The surface the binder covered was largely helical, a stretch of nonpolar side chains bordered by glutamates and loops. It belonged to a rhodanese-related sulfurtransferase from Ruania, and the binder was a miniprotein of 72 residues. All structures and binding effects described here came from model predictions, and none was an experimental finding.

The target sequence, possibly a single domain of the protein: MAVTTGTAWDVILSARPVAPEPGSTALSVRATYQQALYERALLVDLRAEQTRRDGAVHPDLAAVTVSPQELVSWLVNNPDTRPVVLLSEDGEQAREAAETLGELGLAQVSYAVGGFHAWLQAGLPARSAA

The starting binder: SLNYKNLSKKELKKMAKKLIKKLRKKLRKAKSEKEAEIIEKEIIMAFIILLQALFNPKNIHKFVKFYNKIIQ

This is the structural model for those sequences.
């Protein structure tokens, strides 16, 4: 199967281990917003469809929705040159996924600290419930 | 059907570290691009199954079966 590539995938799938890049795994929601706004990162929303109907980040940020269980399959099949930032409801699921992928040397992804709850508390642009 | 229902997230990650390390050693020894591709797919599958187990305990048995197949 041809695997298309984000930079992290090409490096991590090689036979040479690459040390995880610490210090950028956790991002504040404000930093997450700015990176998505300027198209410097791909924002991936891990929340269930039912939860997203009650509110989501603003559509102009072009976030994609991927369940936590399908995250790796999605990343492999949907290459992007931008680093990935994971969003969950309170940040814990996103943290677990990002830390696991980094600790085990598969991918360097970041997560939004405090998740969508923190996003709303910070007053960042959001879509209200449909 | 053994004792895998009680595996903690920390234990799952420890098992995954051994699994990935073994698969990466196999990858370094691959003698062809086809062999390397097969091993790369096993590495990807290991992460898929790990995340499924971390986020849904009903999937832990799938991870353990995969682990045993590779580690023996």
């Amino acid at each position: 199967m041809a695997v298309t590539t984000g930079t992290a995938w090409d490096v991590i799938l090689s036979a040479r281990p690459v040390a995880p890049e610490p210090g950028s795994t956790a991002l504040s929601v404000r930093a997450t917003y700015q990176q998505a706004l300027y198209e410097r990162a791909l924002l991936v929303d891990l929340r269930a469809e039912q939860t997203r109907r009650d509110g989501a980040v603003h559509p102009d940020l072009a976030a994609v929705t991927v369940s936590p269980q399908e995250l790796v399959s999605w990343l492999v099949n949907n290459p992007d040159t931008r680093p990935v930032v994971l969003l969950s409801e309170d940040g814990e699921q996103a943290r677990e996924a990002a830390e696991t992928l980094g600790e085990l040397g598969l991918a360097q992804v970041s997560y939004a600290v405090g998740g969508f709850h923190a996003w709303l508390q910070a007053g960042l642009p959001a879509r209200s419930a449909a | 059907s053994l004792n895998y229902k009680n595996l903690s997230k920390k234990e799952l990650k420890k098992m995954a570290k051994k699994l990935i390390k073994k698969l990466r050693k196999k990858l370094r020894k691959a003698k062809s691009e086809k062999e390397a591709e097969i091993i790369e797919k096993e590495i990807i599958m290991a992460f898929i199954i790990l995340l499924q187990a971390l986020f849904n305990p009903k999937n832990i048995h799938k991870f353990v079966k995969f682990y045993n197949k590779i580690i023996q």

Each step edited the template, meaning the best design up to that point, and was judged against it.

The first step was K13E/L27Q/F55Y. Binder K13 had formed a salt bridge with target E96, L27 had grazed target L13, and F55 had rested on target P68, Q93, E96 and A97. The set was predicted to be strongly deleterious and was dropped. No reliable complex emerged. A glutamate facing E96 could have turned attraction into repulsion, though the other edits may have contributed.

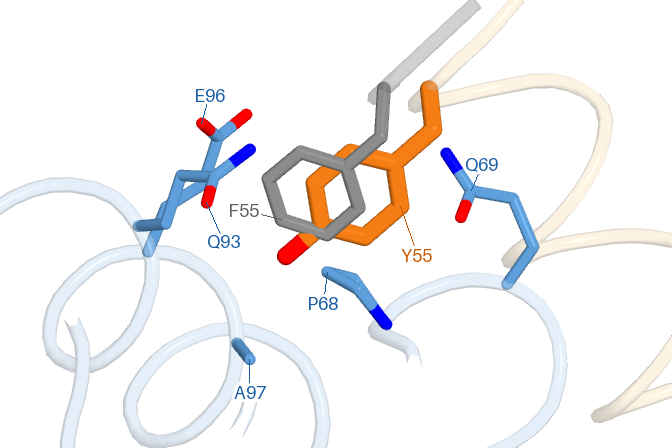
Binder edit F55Y near target P68, Q93, E96 and A97, with the old side chain gray, the new one orange and target residues blue. Dashes in these pictures mark polar contacts in a single prediction; the text follows the consensus of the predictions, so the two can differ.

Next came A16L/L27K/I48F. Binder A16 and L27 had only brushed target L104 and L13, respectively, while I48 had leaned on target V72. This too was predicted to be strongly deleterious, and the template stood. The binder could not be placed with confidence, so no contacts were available to explain why.

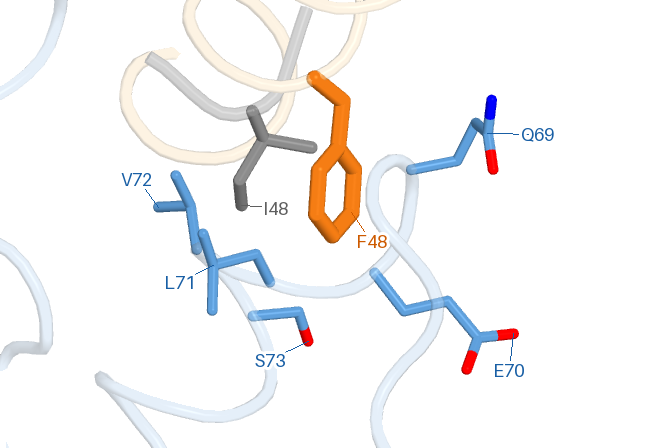
Binder edit I48F beside target Q69, E70, V72 and S73.

I44W/F47V/I48Y reworked the binder's second helix, where I44 had met target V76, F47 had covered target V72, L101, L104 and L106, and I48 had touched V72. Predicted to be deleterious, it was set aside. The binder shifted, with W44 against target W9, V72 and S73, Y48 against target Q69, and V47 keeping only V72. Valine was probably too short to reach the leucines.

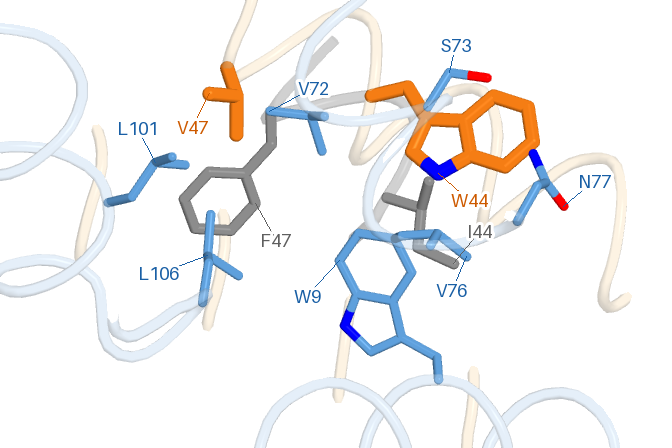
Binder edits I44W/F47V among target W9, V72, S73, V76, L101 and L106.

In R24V/L51Q, the outgoing arginine had hydrogen-bonded to the target backbone at I12, L104 and G105, and the leucine had nestled against target L71, V72 and T100. The pair was predicted to be deleterious and was not kept. The binder moved, V24 found no lasting partner, and Q51 only skimmed target A97 and T100. Valine has no side-chain hydrogen-bond donor, and glutamine likely suited the nonpolar patch poorly.

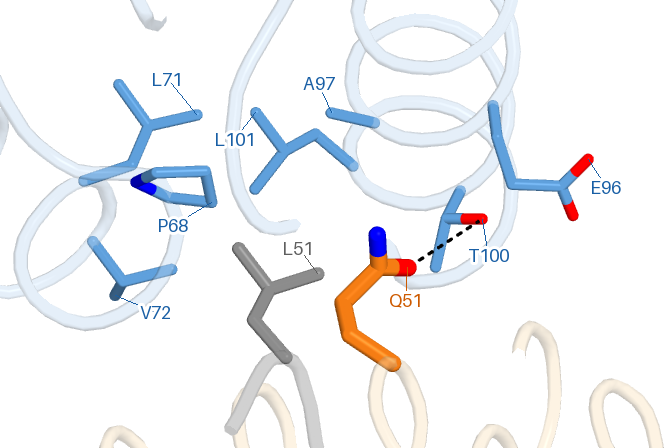
Binder edit L51Q near target L71, V72, A97 and T100.

R28E/F47I paired binder R28, which had no persistent partner, with F47, on target V72 and the leucines beside it. The change was predicted to be beneficial and became the template. I47 settled against target I12, V72 and L104, while E28 stayed free. Binder K13 gained a hydrogen bond to target T100, and K17 a salt bridge to target E103. Isoleucine may have let the helices seat better while remaining hydrophobic, but the charge reversal could also have helped.

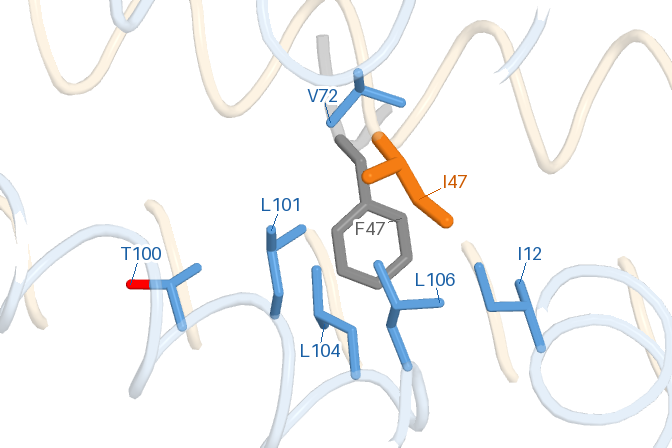
Binder edit F47I among target I12, V72, L101, L104 and L106.

L51T/L54S/N56T followed. In the new template, binder L51 lay against target L101, L54 against target T100, and N56 just reached target Q69. The prediction was strongly deleterious, so these edits were discarded. No dependable binding arrangement was found, plausibly because trading both leucines for small polar residues removed too much nonpolar surface.

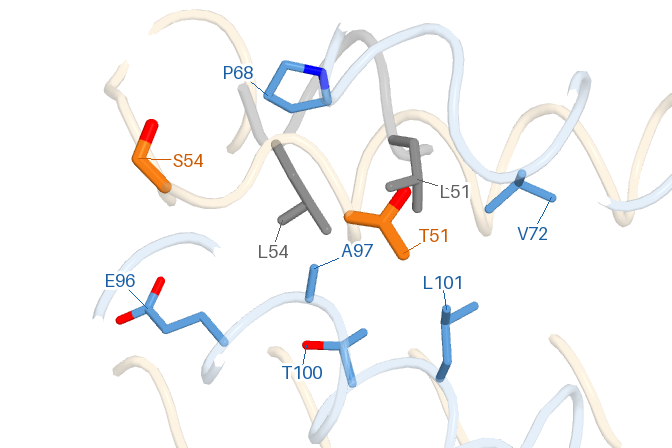
Binder edits L51T/L54S facing target V72, A97, T100 and L101.

Then came E40Q/I48R/L51M. Binder E40 had touched target L13, I48 target V72 and S73, and L51 target L101. Together they were predicted to be beneficial, and all were carried forward. Q40 added target W9, R48 lay along target Q69 and formed a salt bridge with E70, and M51 spread across target P68, Q69, A97, T100 and L101. Flexible methionine seemed to fill that space more fully, although each edit had a plausible claim to the gain.

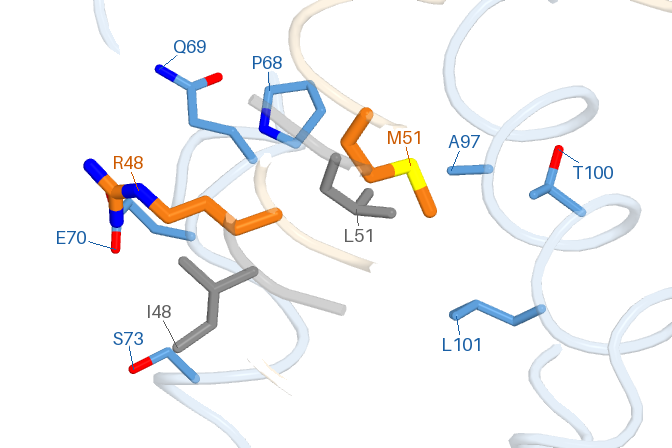
Binder edits L51M/I48R with target P68, Q69, E70, A97, T100 and L101.

E33F/Q40N changed a binder glutamate that had no regular contact and the glutamine resting on target W9 and L13. It was predicted to be deleterious, leaving the template in place. F33 found no partner, and N40 kept W9 but exchanged L13 for target I12. The binder shifted, and its K13 lost the salt bridge to target E96. The shorter amide may have drawn the helix out of position.

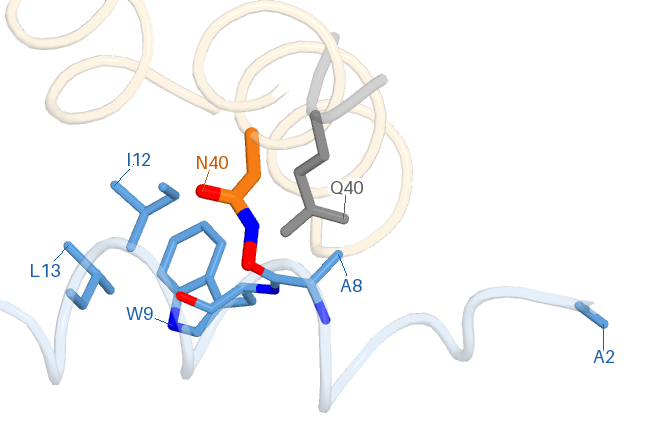
Binder edit Q40N beside target W9, I12 and L13.

The next step was R24I/I44A/F55Y. Binder R24 had been bonding to the target backbone at S14 and G105, I44 had sat on target W9, L13 and S73, and F55 had held its patch around target P68 and A97. This combination was predicted to be strongly deleterious and was rejected. It gave no trustworthy complex. Lost hydrogen bonds, a cavity left by alanine and the added hydroxyl were all possible causes.

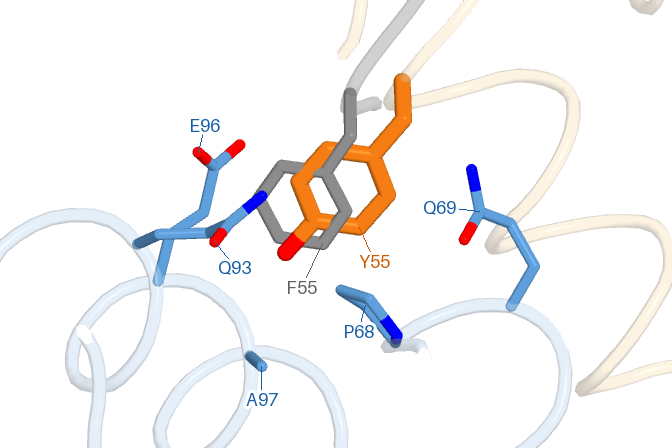
Binder edit F55Y against target P68, Q93, E96 and A97.

I20N/F55I replaced an isoleucine in faint contact with target L104 and L106, along with that same phenylalanine. The model predicted a strongly deleterious effect, and neither edit was retained. N20 touched L104, but I55 reached only target P68 and Q69, giving up Q93, E96 and A97. A branched side chain apparently could not cover what the flat ring had, though the polar N20 may also have cost something.

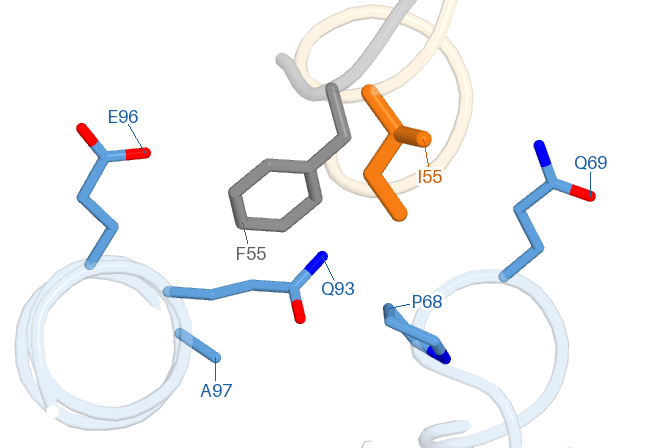
Binder edit F55I near target P68, Q69, Q93, E96 and A97.

With Q40S/I43L, the binder gave up the glutamine on target W9 and L13 and an isoleucine that had no consistent partner. This was predicted to be neutral, and the template was unchanged. Neither new residue held on to the target, but binder I20 closed in on target L104 and L106. Either the glutamine's contacts were worth little here or that gain offset them.

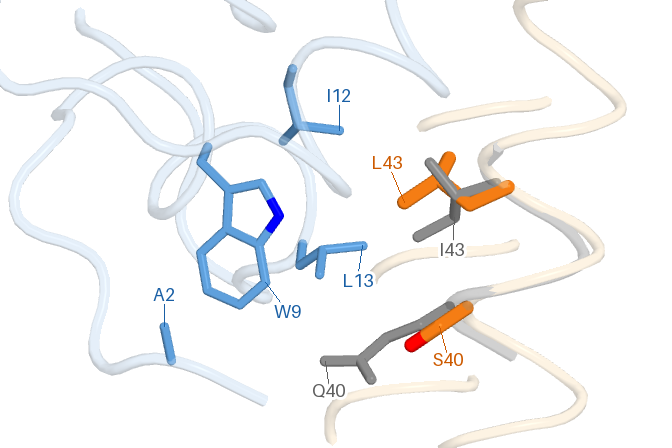
Binder edits Q40S/I43L near target W9, I12 and L13.

Q40E/I47T again altered the glutamine on target W9 and L13, this time with the isoleucine now lying on target V72 and L106. The pair was predicted to be deleterious and went no further. E40 kept only W9, while T47 kept both partners. The contacts thus explained little, but a hydroxyl among nonpolar groups and an added charge could each have carried a desolvation cost.

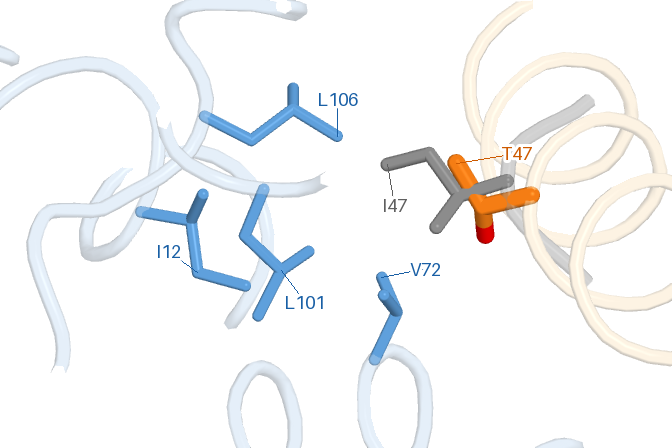
Binder edit I47T among target I12, V72, L101 and L106.

In L27V/F55R, binder L27 had lightly touched target L13, S14 and A15, and F55 had still covered target P68, Q93, E96 and A97. A strongly deleterious effect was predicted, and the template held. V27 fell out of contact, R55 merely grazed target P68, Q69 and Q93, and binder M51 lost target A97. Arginine formed no salt bridge with nearby E96, suggesting that this spot favored a nonpolar ring over a complementary charge.

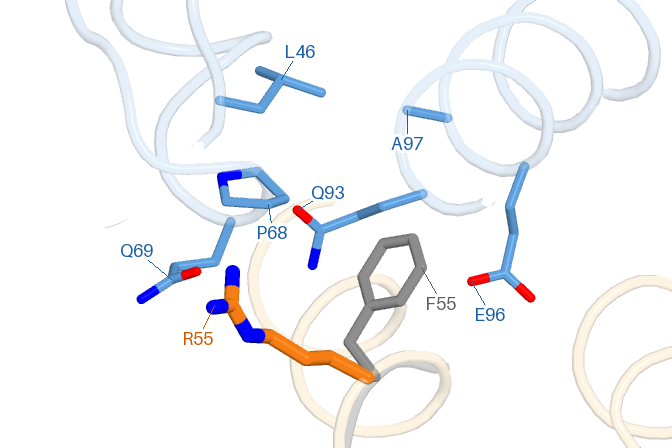
Binder edit F55R near target P68, Q69, Q93, E96 and A97.

E33K/Q40E/R48K involved the binder's unengaged E33, its Q40 on target W9 and L13, and its R48, which lay along target Q69 and paired with E70. These edits were predicted to be deleterious and were left behind. K33 stayed free, E40 kept both neighbors, and K48 preserved the salt bridge but lost Q69. That small loss, or the charge at position 40, may have been responsible.

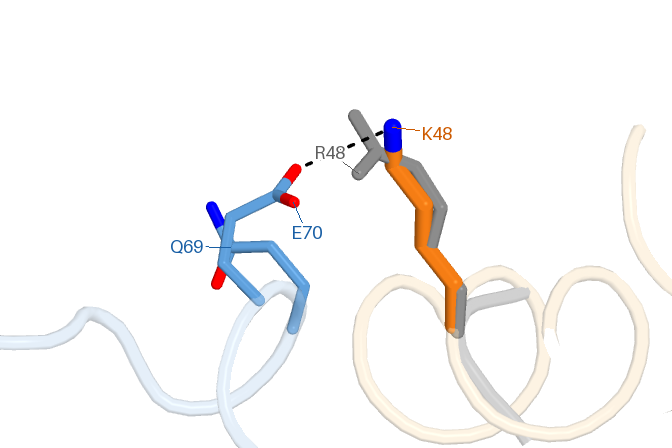
Binder edit R48K beside target Q69 and E70.

R48Y/L54H/N59K removed that same arginine from target Q69 and E70, a leucine from target T100, and an asparagine that had stayed clear of the target. The set was predicted to be beneficial and became the template. Y48 lay over target V72 and S73, H54 hydrogen-bonded to target E96, and K59 remained free. Binder K17 regained its salt bridge to target E103, while K13 lost its bridge to E96. The new packing and hydrogen bond presumably outweighed the losses. Y48 had appeared earlier in a deleterious set, so its value may have depended on its neighbors.

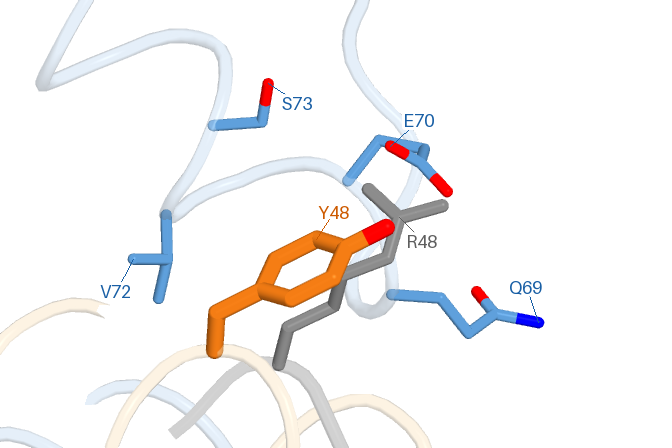
Binder edit R48Y with target Q69, E70, V72 and S73.

R24A/Q40E/L50Y came next. Binder R24 now bonded to the target backbone at I12, S14 and R16, Q40 touched target V3 and bonded to the backbone of L13, and L50 rested on target L104. Predicted to be strongly deleterious, the step was not adopted. The model could not settle on a complex, perhaps because neither alanine nor glutamate could donate those side-chain hydrogen bonds.

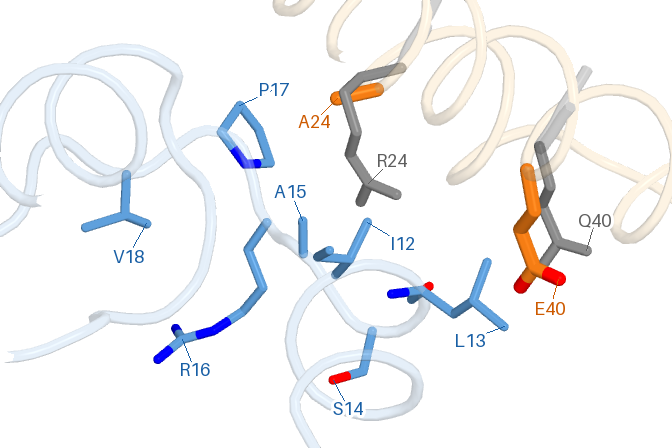
Binder edits R24A/Q40E near target I12, L13, S14 and R16.

In K9R/R24N/Y48H, binder K9 had formed a salt bridge with target E96, R24 had gripped the same stretch of target backbone, and Y48 had covered target V72 and S73. The result was predicted to be strongly deleterious, and the template remained. R9 kept the bridge and H48 kept V72, but N24 lost hold of the target. The binder shifted, pulling its L27 off target L13 and A15. Asparagine was probably too short to stand in for arginine.

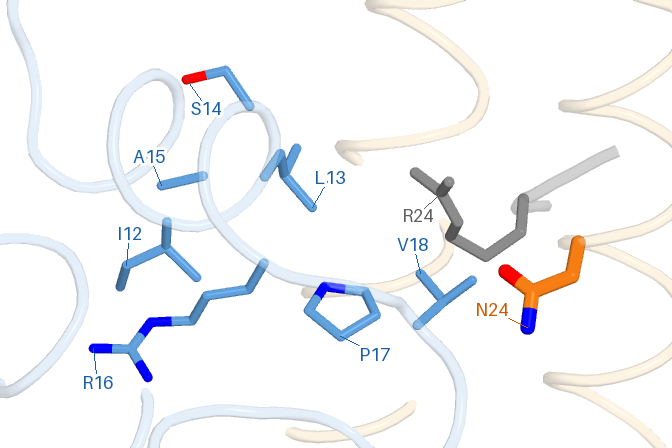
Binder edit R24N beside target I12, S14, A15, R16 and P17.

The best design overall was therefore the template produced by R48Y/L54H/N59K. Relative to the start it carried R28E/E40Q/F47I/I48Y/L51M/L54H/N59K, a combination predicted to be strongly beneficial, with a confidently modelled interface.

Its sequence: SLNYKNLSKKELKKMAKKLIKKLRKKLEKAKSEKEAEIIQKEIIMAIYILMQAHFNPKKIHKFVKFYNKIIQ

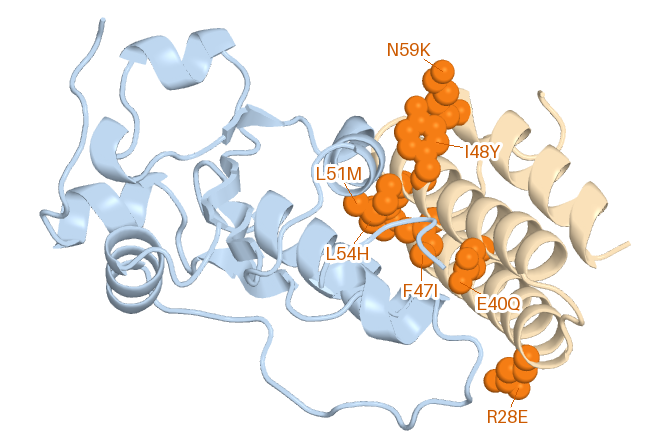
The whole final complex, with the target pale blue, the binder pale orange and the side chains that differ from the start as orange spheres.

Since no edit was tested alone, the lessons for this target were inferences. The predictions favored a hydrophobic core on the binder's second helix: I44 on target W9 and L13, I47 on target L104 and L106, M51 among target V72, A97, T100 and L101, and F55 on target P68, E96 and A97. Beside these, they favored binder Y48 over target V72 and S73, and a hydrogen-bonding H54 facing target E96.

On the first helix, they favored a long hydrogen-bond donor, binder R24, reaching the target backbone around I12 to R16, and lysines at binder positions 9, 13 and 17 facing target E96 and E103. Glutamine suited binder position 40, although serine was tolerated in one pairing.

They disfavored small or polar residues in the core and a return to glutamate at binder position 40. Above all, they argued for keeping binder R24 and F55, since every step that replaced either was predicted to be deleterious.